User: The target is the expansin-like CBD domain of Expansin-A24 from Arabidopsis thaliana.

Target sequence: HFLMILPYNVGGAGAVRAMQIKGTRTQWIAMKKNWGQIWSTGVVLTGQCLSFRLTTSDGVMKEFIDVTPPDWKCNGQSFD

Starting nanobody: EVQLVESGGGVVQPGGSLRLSCAASGFTIRTASLYWYRQAAGIERELIASINSNGRTYYVDSVKGRFTISRDNSENTMYLQMNSLRAEDTGLYYCASLHLSRGRGYYLLIPYWGQGTLVTVSS

Modelled complex:
Amino acid sequence: HFLMILPYNVGGAGAVRAMQIKGTRTQWIAMKKNWGQIWSTGVVLTGQCLSFRLTTSDGVMKEFIDVTPPDWKCNGQSFD
Amino acid sequence: EVQLVESGGGVVQPGGSLRLSCAASGFTIRTASLYWYRQAAGIERELIASINSNGRTYYVDSVKGRFTISRDNSENTMYLQMNSLRAEDTGLYYCASLHLSRGRGYYLLIPYWGQGTLVTVSS
Repeated sequence: HFLMILPYNVGGAGAVRAMQIKGTRTQWIAMKKNWGQIWSTGVVLTGQCLSFRLTTSDGVMKEFIDVTPPDWKCNGQSFD
Repeated sequence: EVQLVESGGGVVQPGGSLRLSCAASGFTIRTASLYWYRQAAGIERELIASINSNGRTYYVDSVKGRFTISRDNSENTMYLQMNSLRAEDTGLYYCASLHLSRGRGYYLLIPYWGQGTLVTVSS
């Protein structure tokens, strides 16, 4: 039920201080920092392309649109 | 080692065309999402185009209809075809990749960055 993300080698001058995730059928969702640098959400995102916003401790925000997870295929189409 | 190497930048007149390439080594792009960013002087690097592993694309409004991102998994290379270039398109163009890799109870989110190729649009 939880999607857990560990950012690796994201660049910038510090640790990730904020992370947002978006599925193709959702709005942007703030992720919760767990232990270490693992970030989580309880929102079901299975089958959707995932987009990420990562903010490092230096204030720089990086956005990655429509990442395909390894366990499922996503075509990126919105199905309303 | 993992590398992304951009090429194809140069000086071009307004209205001209350039094709940028981003060659990957040390990993396959087949399952990665791929991105072009640009950075003009005095401005933060901005995402301009993306293509995921299923071929879904995204473009910012300022390049829609003029730029086309594509990927060739057999050549492990991504491209950006830039048409109808304008002075405002001048900048450093960076490619990037993002891979979600399965770990123990989590996904590892792994970005890689190229070094950039300069595009100058001037008369």

Advisor: All structures and binding effects described here are computed predictions, not experimental measurements.

User: What does Pro111 to Gly, in the binder's CDR3, do?

Advisor: Predicted affinity stays about the same. Proline rests against the target's Asn9, Val10 and Phe64. Glycine gives up that packing but forms backbone hydrogen bonds with target Tyr8 and Asn9, so the gains and losses may cancel. The starting nanobody remains the parent sequence.

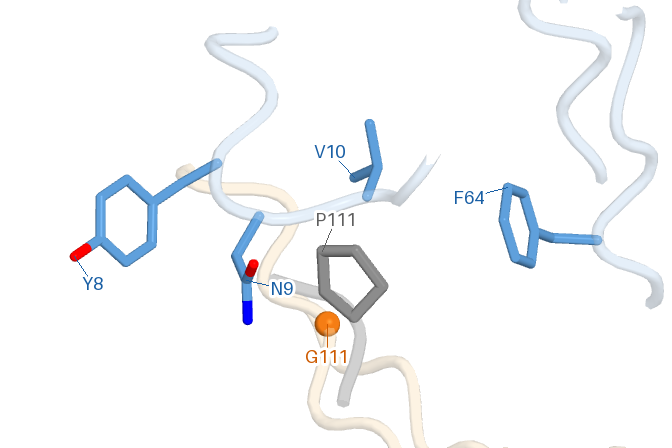
Pro111 to Gly, with the old side chain gray, the new residue orange, and target Tyr8, Asn9, Val10 and Phe64 blue. Dashes in these pictures mark polar contacts in a single prediction; the discussion ignores those that don't recur across predictions.

User: What about Tyr58 to Arg, in CDR2?

Advisor: This candidate is predicted to bind more tightly. Tyrosine lies against target Ile65. Arginine keeps that contact and adds a salt bridge to target Asp66. Its long, positively charged side chain probably suits a spot where a hydrophobic residue adjoins an acidic one. Arg58 enters the parent sequence.

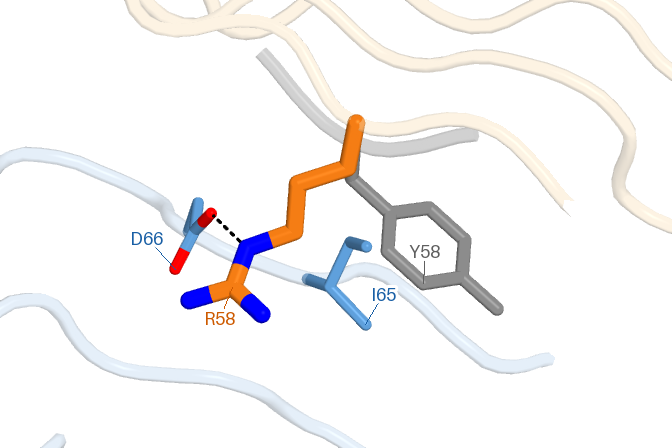
Tyr58 to Arg, beside target Ile65 and Asp66.

User: How does Arg102 to Ala, in CDR3, fare?

Advisor: It ranks about level with the parent sequence and is not kept. Arginine forms a salt bridge with target Asp71, whereas alanine only grazes target Pro70. That bridge seems to contribute little, perhaps because water competes for both charges.

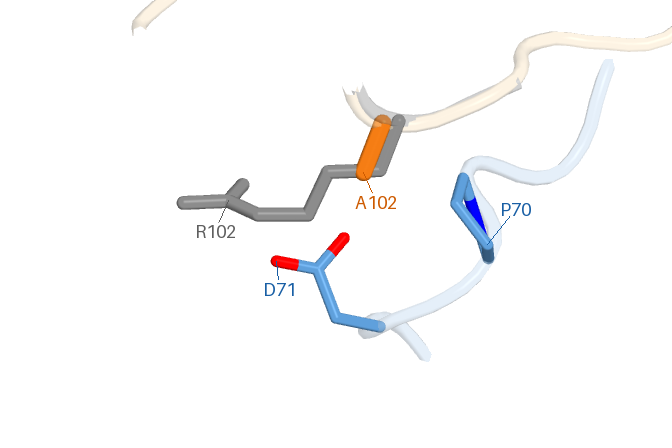
Arg102 to Ala, near target Pro70 and Asp71.

User: And two CDR2 mutations together, Asn52 to Ser and Asn54 to Gln?

Advisor: The pair comes out slightly ahead in the prediction. Serine touches target Asp66 more lightly than Asn52 does. Asn54 only brushes the target's Thr68, Cys74 and Asn75, while the longer glutamine hydrogen-bonds to Thr68 and the Cys74 backbone. The extra reach may help, but neither mutation can be credited alone. Both are carried forward.

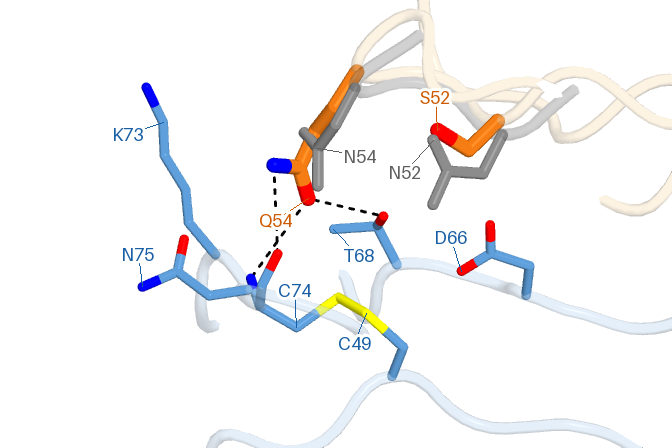
Asn52 to Ser and Asn54 to Gln, with target residues including Asp66, Thr68 and Cys74.

User: What happens with Tyr59 to His, also in CDR2?

Advisor: The ranking is essentially unchanged. Neither residue makes lasting contact with the target, which probably explains the tolerance despite some shifts in other contacts. The parent sequence keeps Tyr59.

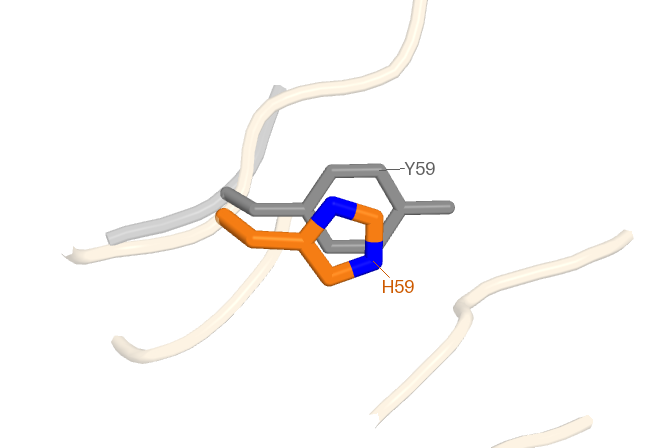
Tyr59 to His, with no target residue close enough to draw.

User: What if Pro111, in CDR3, goes to Leu?

Advisor: Predicted affinity increases slightly. Leucine preserves the packing against target Val10 and Phe64 and the backbone hydrogen bond to target Asn9. Unlike proline, it has a backbone NH, and it pairs with the main chain of target Tyr8. Glycine makes that bond too without a net gain, so the benefit may require both pairing and side-chain contact. Leu111 joins the parent sequence.

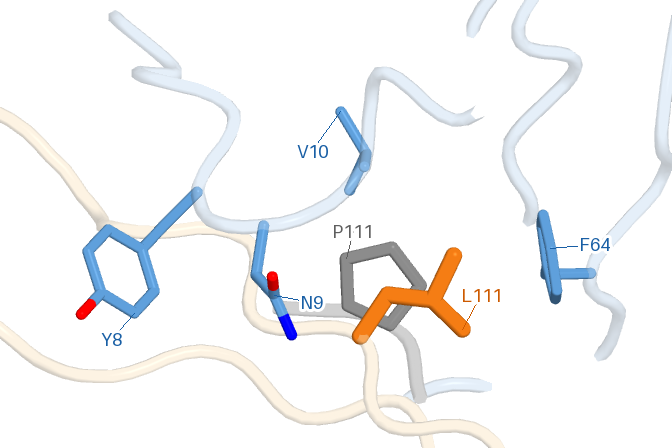
Pro111 to Leu, among target Tyr8, Asn9, Val10 and Phe64.

User: How about Ser33 to Ala in CDR1, together with Gln54 to Asn in CDR2?

Advisor: This candidate ranks far lower. Alanine still touches target Val67 but lacks the hydroxyl that bonds to the backbone of target Asp66. The shorter asparagine loses the bond to the target's Cys74 backbone, and binder Tyr37 loses its bond to the target's Glu63 backbone. Since earlier parent sequences accommodate Asn54, losing Ser33 is the likelier cause, though no candidate isolates it. Neither mutation is kept.

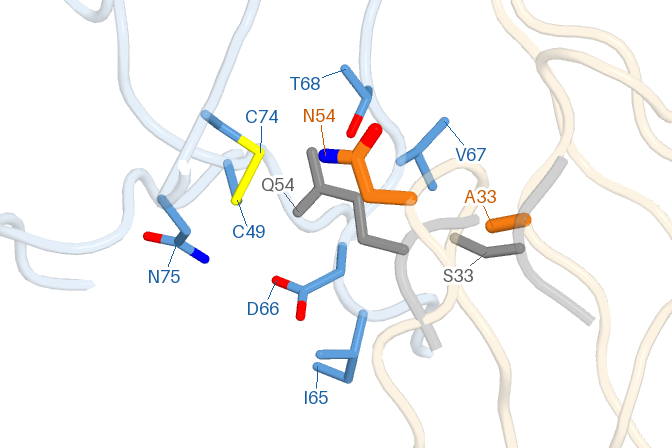
Ser33 to Ala and Gln54 to Asn, with target residues including Asp66, Val67, Thr68 and Cys74.

User: What does Arg102 to Leu do in CDR3?

Advisor: Predicted binding hardly moves. In this parent sequence, arginine only skims target Pro70 and Asp71, and leucine settles more fully against both. Together with the alanine result, this suggests that the side chain here matters little. Arg102 stays.

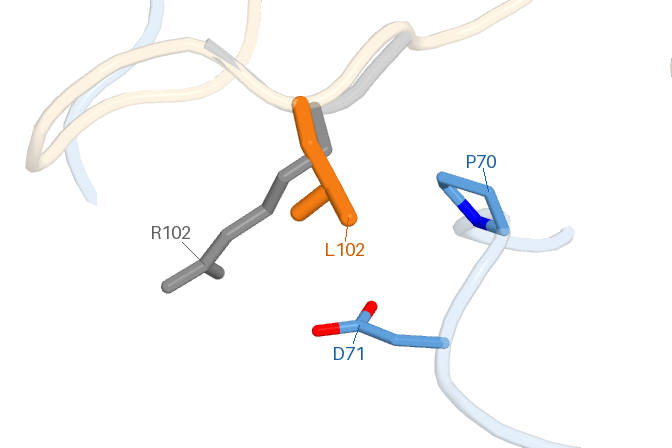
Arg102 to Leu, next to target Pro70 and Asp71.

User: And Leu109 to Ile, further along CDR3?

Advisor: The candidate is predicted to bind more weakly. Leucine sits against the target's Ile5, Phe52 and Leu54, while its backbone pairs with target Leu6 and Tyr8. Isoleucine keeps most of this, trading Leu54 for target Met19. Branching closer to the backbone may fit this hydrophobic patch less well. Leu109 is retained.

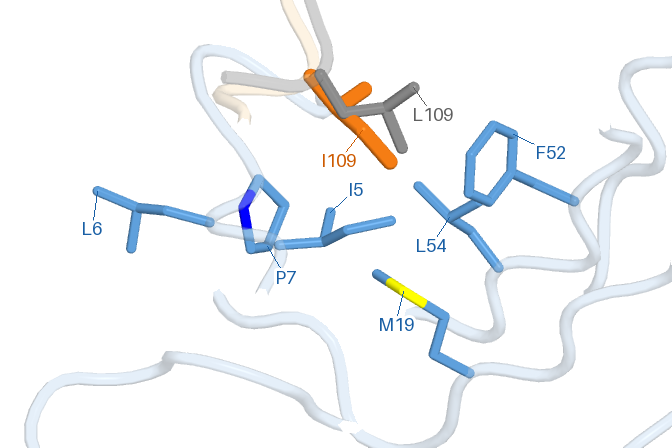
Leu109 to Ile, with target residues including Ile5, Met19, Phe52 and Leu54.

User: What about its neighbour, Ile110 to Thr?

Advisor: That one comes out ahead in the prediction. Both side chains lie against target Tyr8, so the direct contact does not explain the gain. Elsewhere, binder Leu108 picks up Tyr8 and binder Arg56 reaches target Gln77, while binder Leu109 loses touch with target Leu54. Thr110 becomes part of the parent sequence.

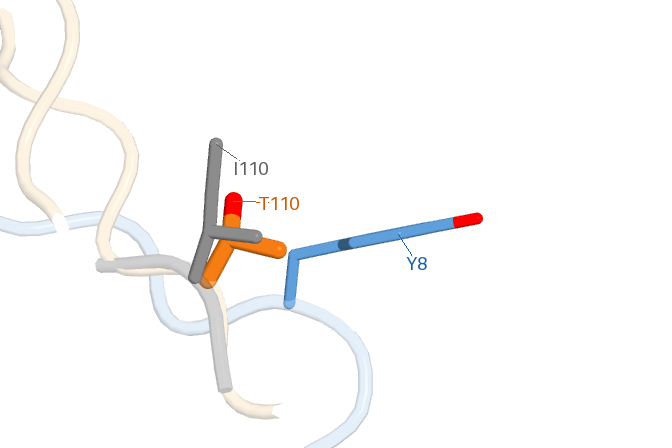
Ile110 to Thr, beside target Tyr8.

User: With Thr110 in place, how does Leu109 to Ile fare?

Advisor: Predicted affinity decreases again. Both residues touch target Ile5 and Phe52 and make the same backbone bonds, so their own contacts offer no explanation, although binder Thr110 loses its contact with target Tyr8. A setback in both backgrounds suggests a preference for leucine's shape, and the parent sequence is unchanged.

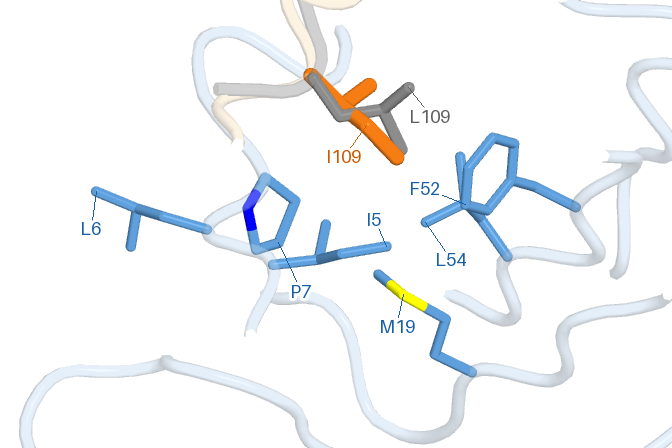
Leu109 to Ile, near target residues including Ile5, Leu6, Pro7 and Phe52.

User: What happens with Arg58 to Tyr in CDR2 plus Leu100 to Phe in CDR3?

Advisor: The combination comes out behind in the prediction. In the parent sequence, Arg58 forms salt bridges with target Asp66 and Asp80, bonds to the target's Gly76 backbone, and touches its Ile65 and Phe79. Tyrosine retains only Ile65. Phenylalanine keeps leucine's contacts with target Phe52, Val67 and Pro69 and adds Ile5 and Thr68. Losing arginine plausibly explains the drop, given its earlier benefit, but the effect of Phe100 alone is unknown. Both mutations are dropped.

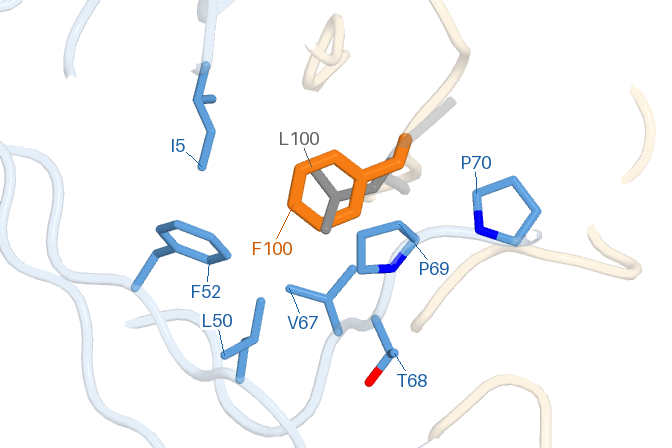
Leu100 to Phe, with target residues including Ile5, Phe52, Val67, Thr68 and Pro69.

User: How does Thr110 to Val, in CDR3, compare?

Advisor: It ranks about the same, so Thr110 stays. Valine has nearly threonine's shape and likewise leans on target Tyr8. The hydroxyl therefore seems dispensable, and threonine's advantage over isoleucine may come from its smaller size.

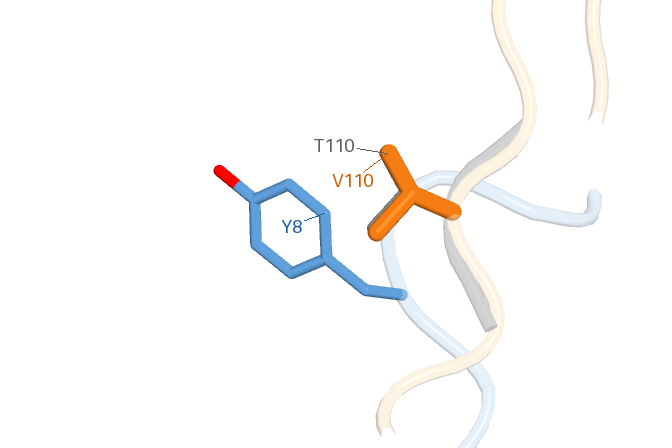
Thr110 to Val, next to target Tyr8.

User: And Leu111 to Asn, at the adjacent position?

Advisor: Predicted affinity holds steady. Asparagine keeps the backbone bonds to target Tyr8 and Asn9 and still contacts target Val10 and Phe64. A hydrophobic side chain thus appears unnecessary, provided the residue offers a backbone NH and similar bulk. The parent sequence keeps Leu111.

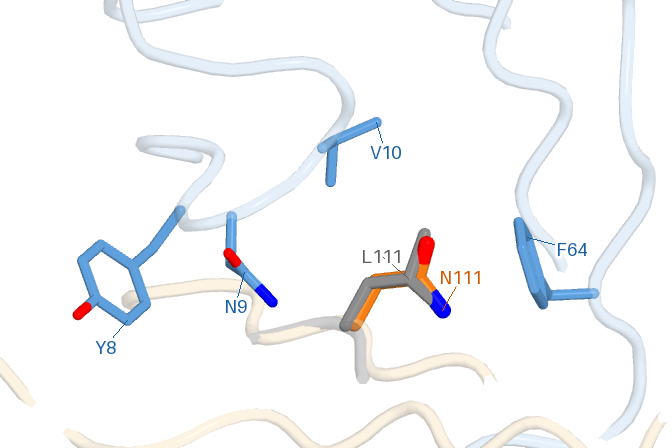
Leu111 to Asn, among target Tyr8, Asn9, Val10 and Phe64.

User: Which design ranks highest overall?

Advisor: It combines Asn52 to Ser, Asn54 to Gln, Tyr58 to Arg, Ile110 to Thr and Pro111 to Leu. It ranks far higher than the starting nanobody, and its interface is predicted with confidence.

Final sequence: EVQLVESGGGVVQPGGSLRLSCAASGFTIRTASLYWYRQAAGIERELIASISSQGRTRYVDSVKGRFTISRDNSENTMYLQMNSLRAEDTGLYYCASLHLSRGRGYYLLTLYWGQGTLVTVSS

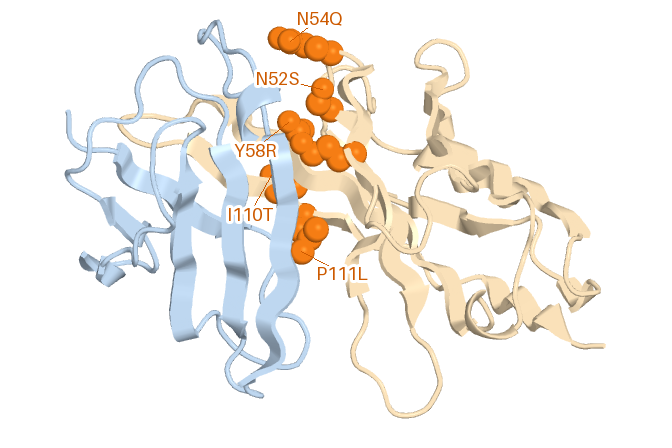
The final complex, with the target pale blue, the binder pale orange, and side chains that differ from the start as orange spheres.

User: What does this target want from a binder?

Advisor: The predictions favor a CDR3 whose backbone, at positions 107, 109 and 111, pairs with target Met4, Leu6 and Tyr8. Along that stretch, they prefer leucine at 109, a compact threonine or valine at 110, and leucine or asparagine at 111. Binder Tyr35, Leu98, Leu100 and Trp113 cover the hydrophobic surface around target Phe52, Phe64 and Val67, though none is varied alone.

In CDR2, they favor arginine at 58, facing the target's acidic Asp66 and Asp80, with a slight benefit from Ser52 and Gln54 together. In CDR1, Ser33 appears worth keeping for its hydrogen bond to the target backbone. Binder positions 59 and 102 tolerate the substitutions tried.

The changes to avoid, according to the predictions, are isoleucine at 109, Tyr58 combined with Phe100, and above all Ala33 combined with Asn54.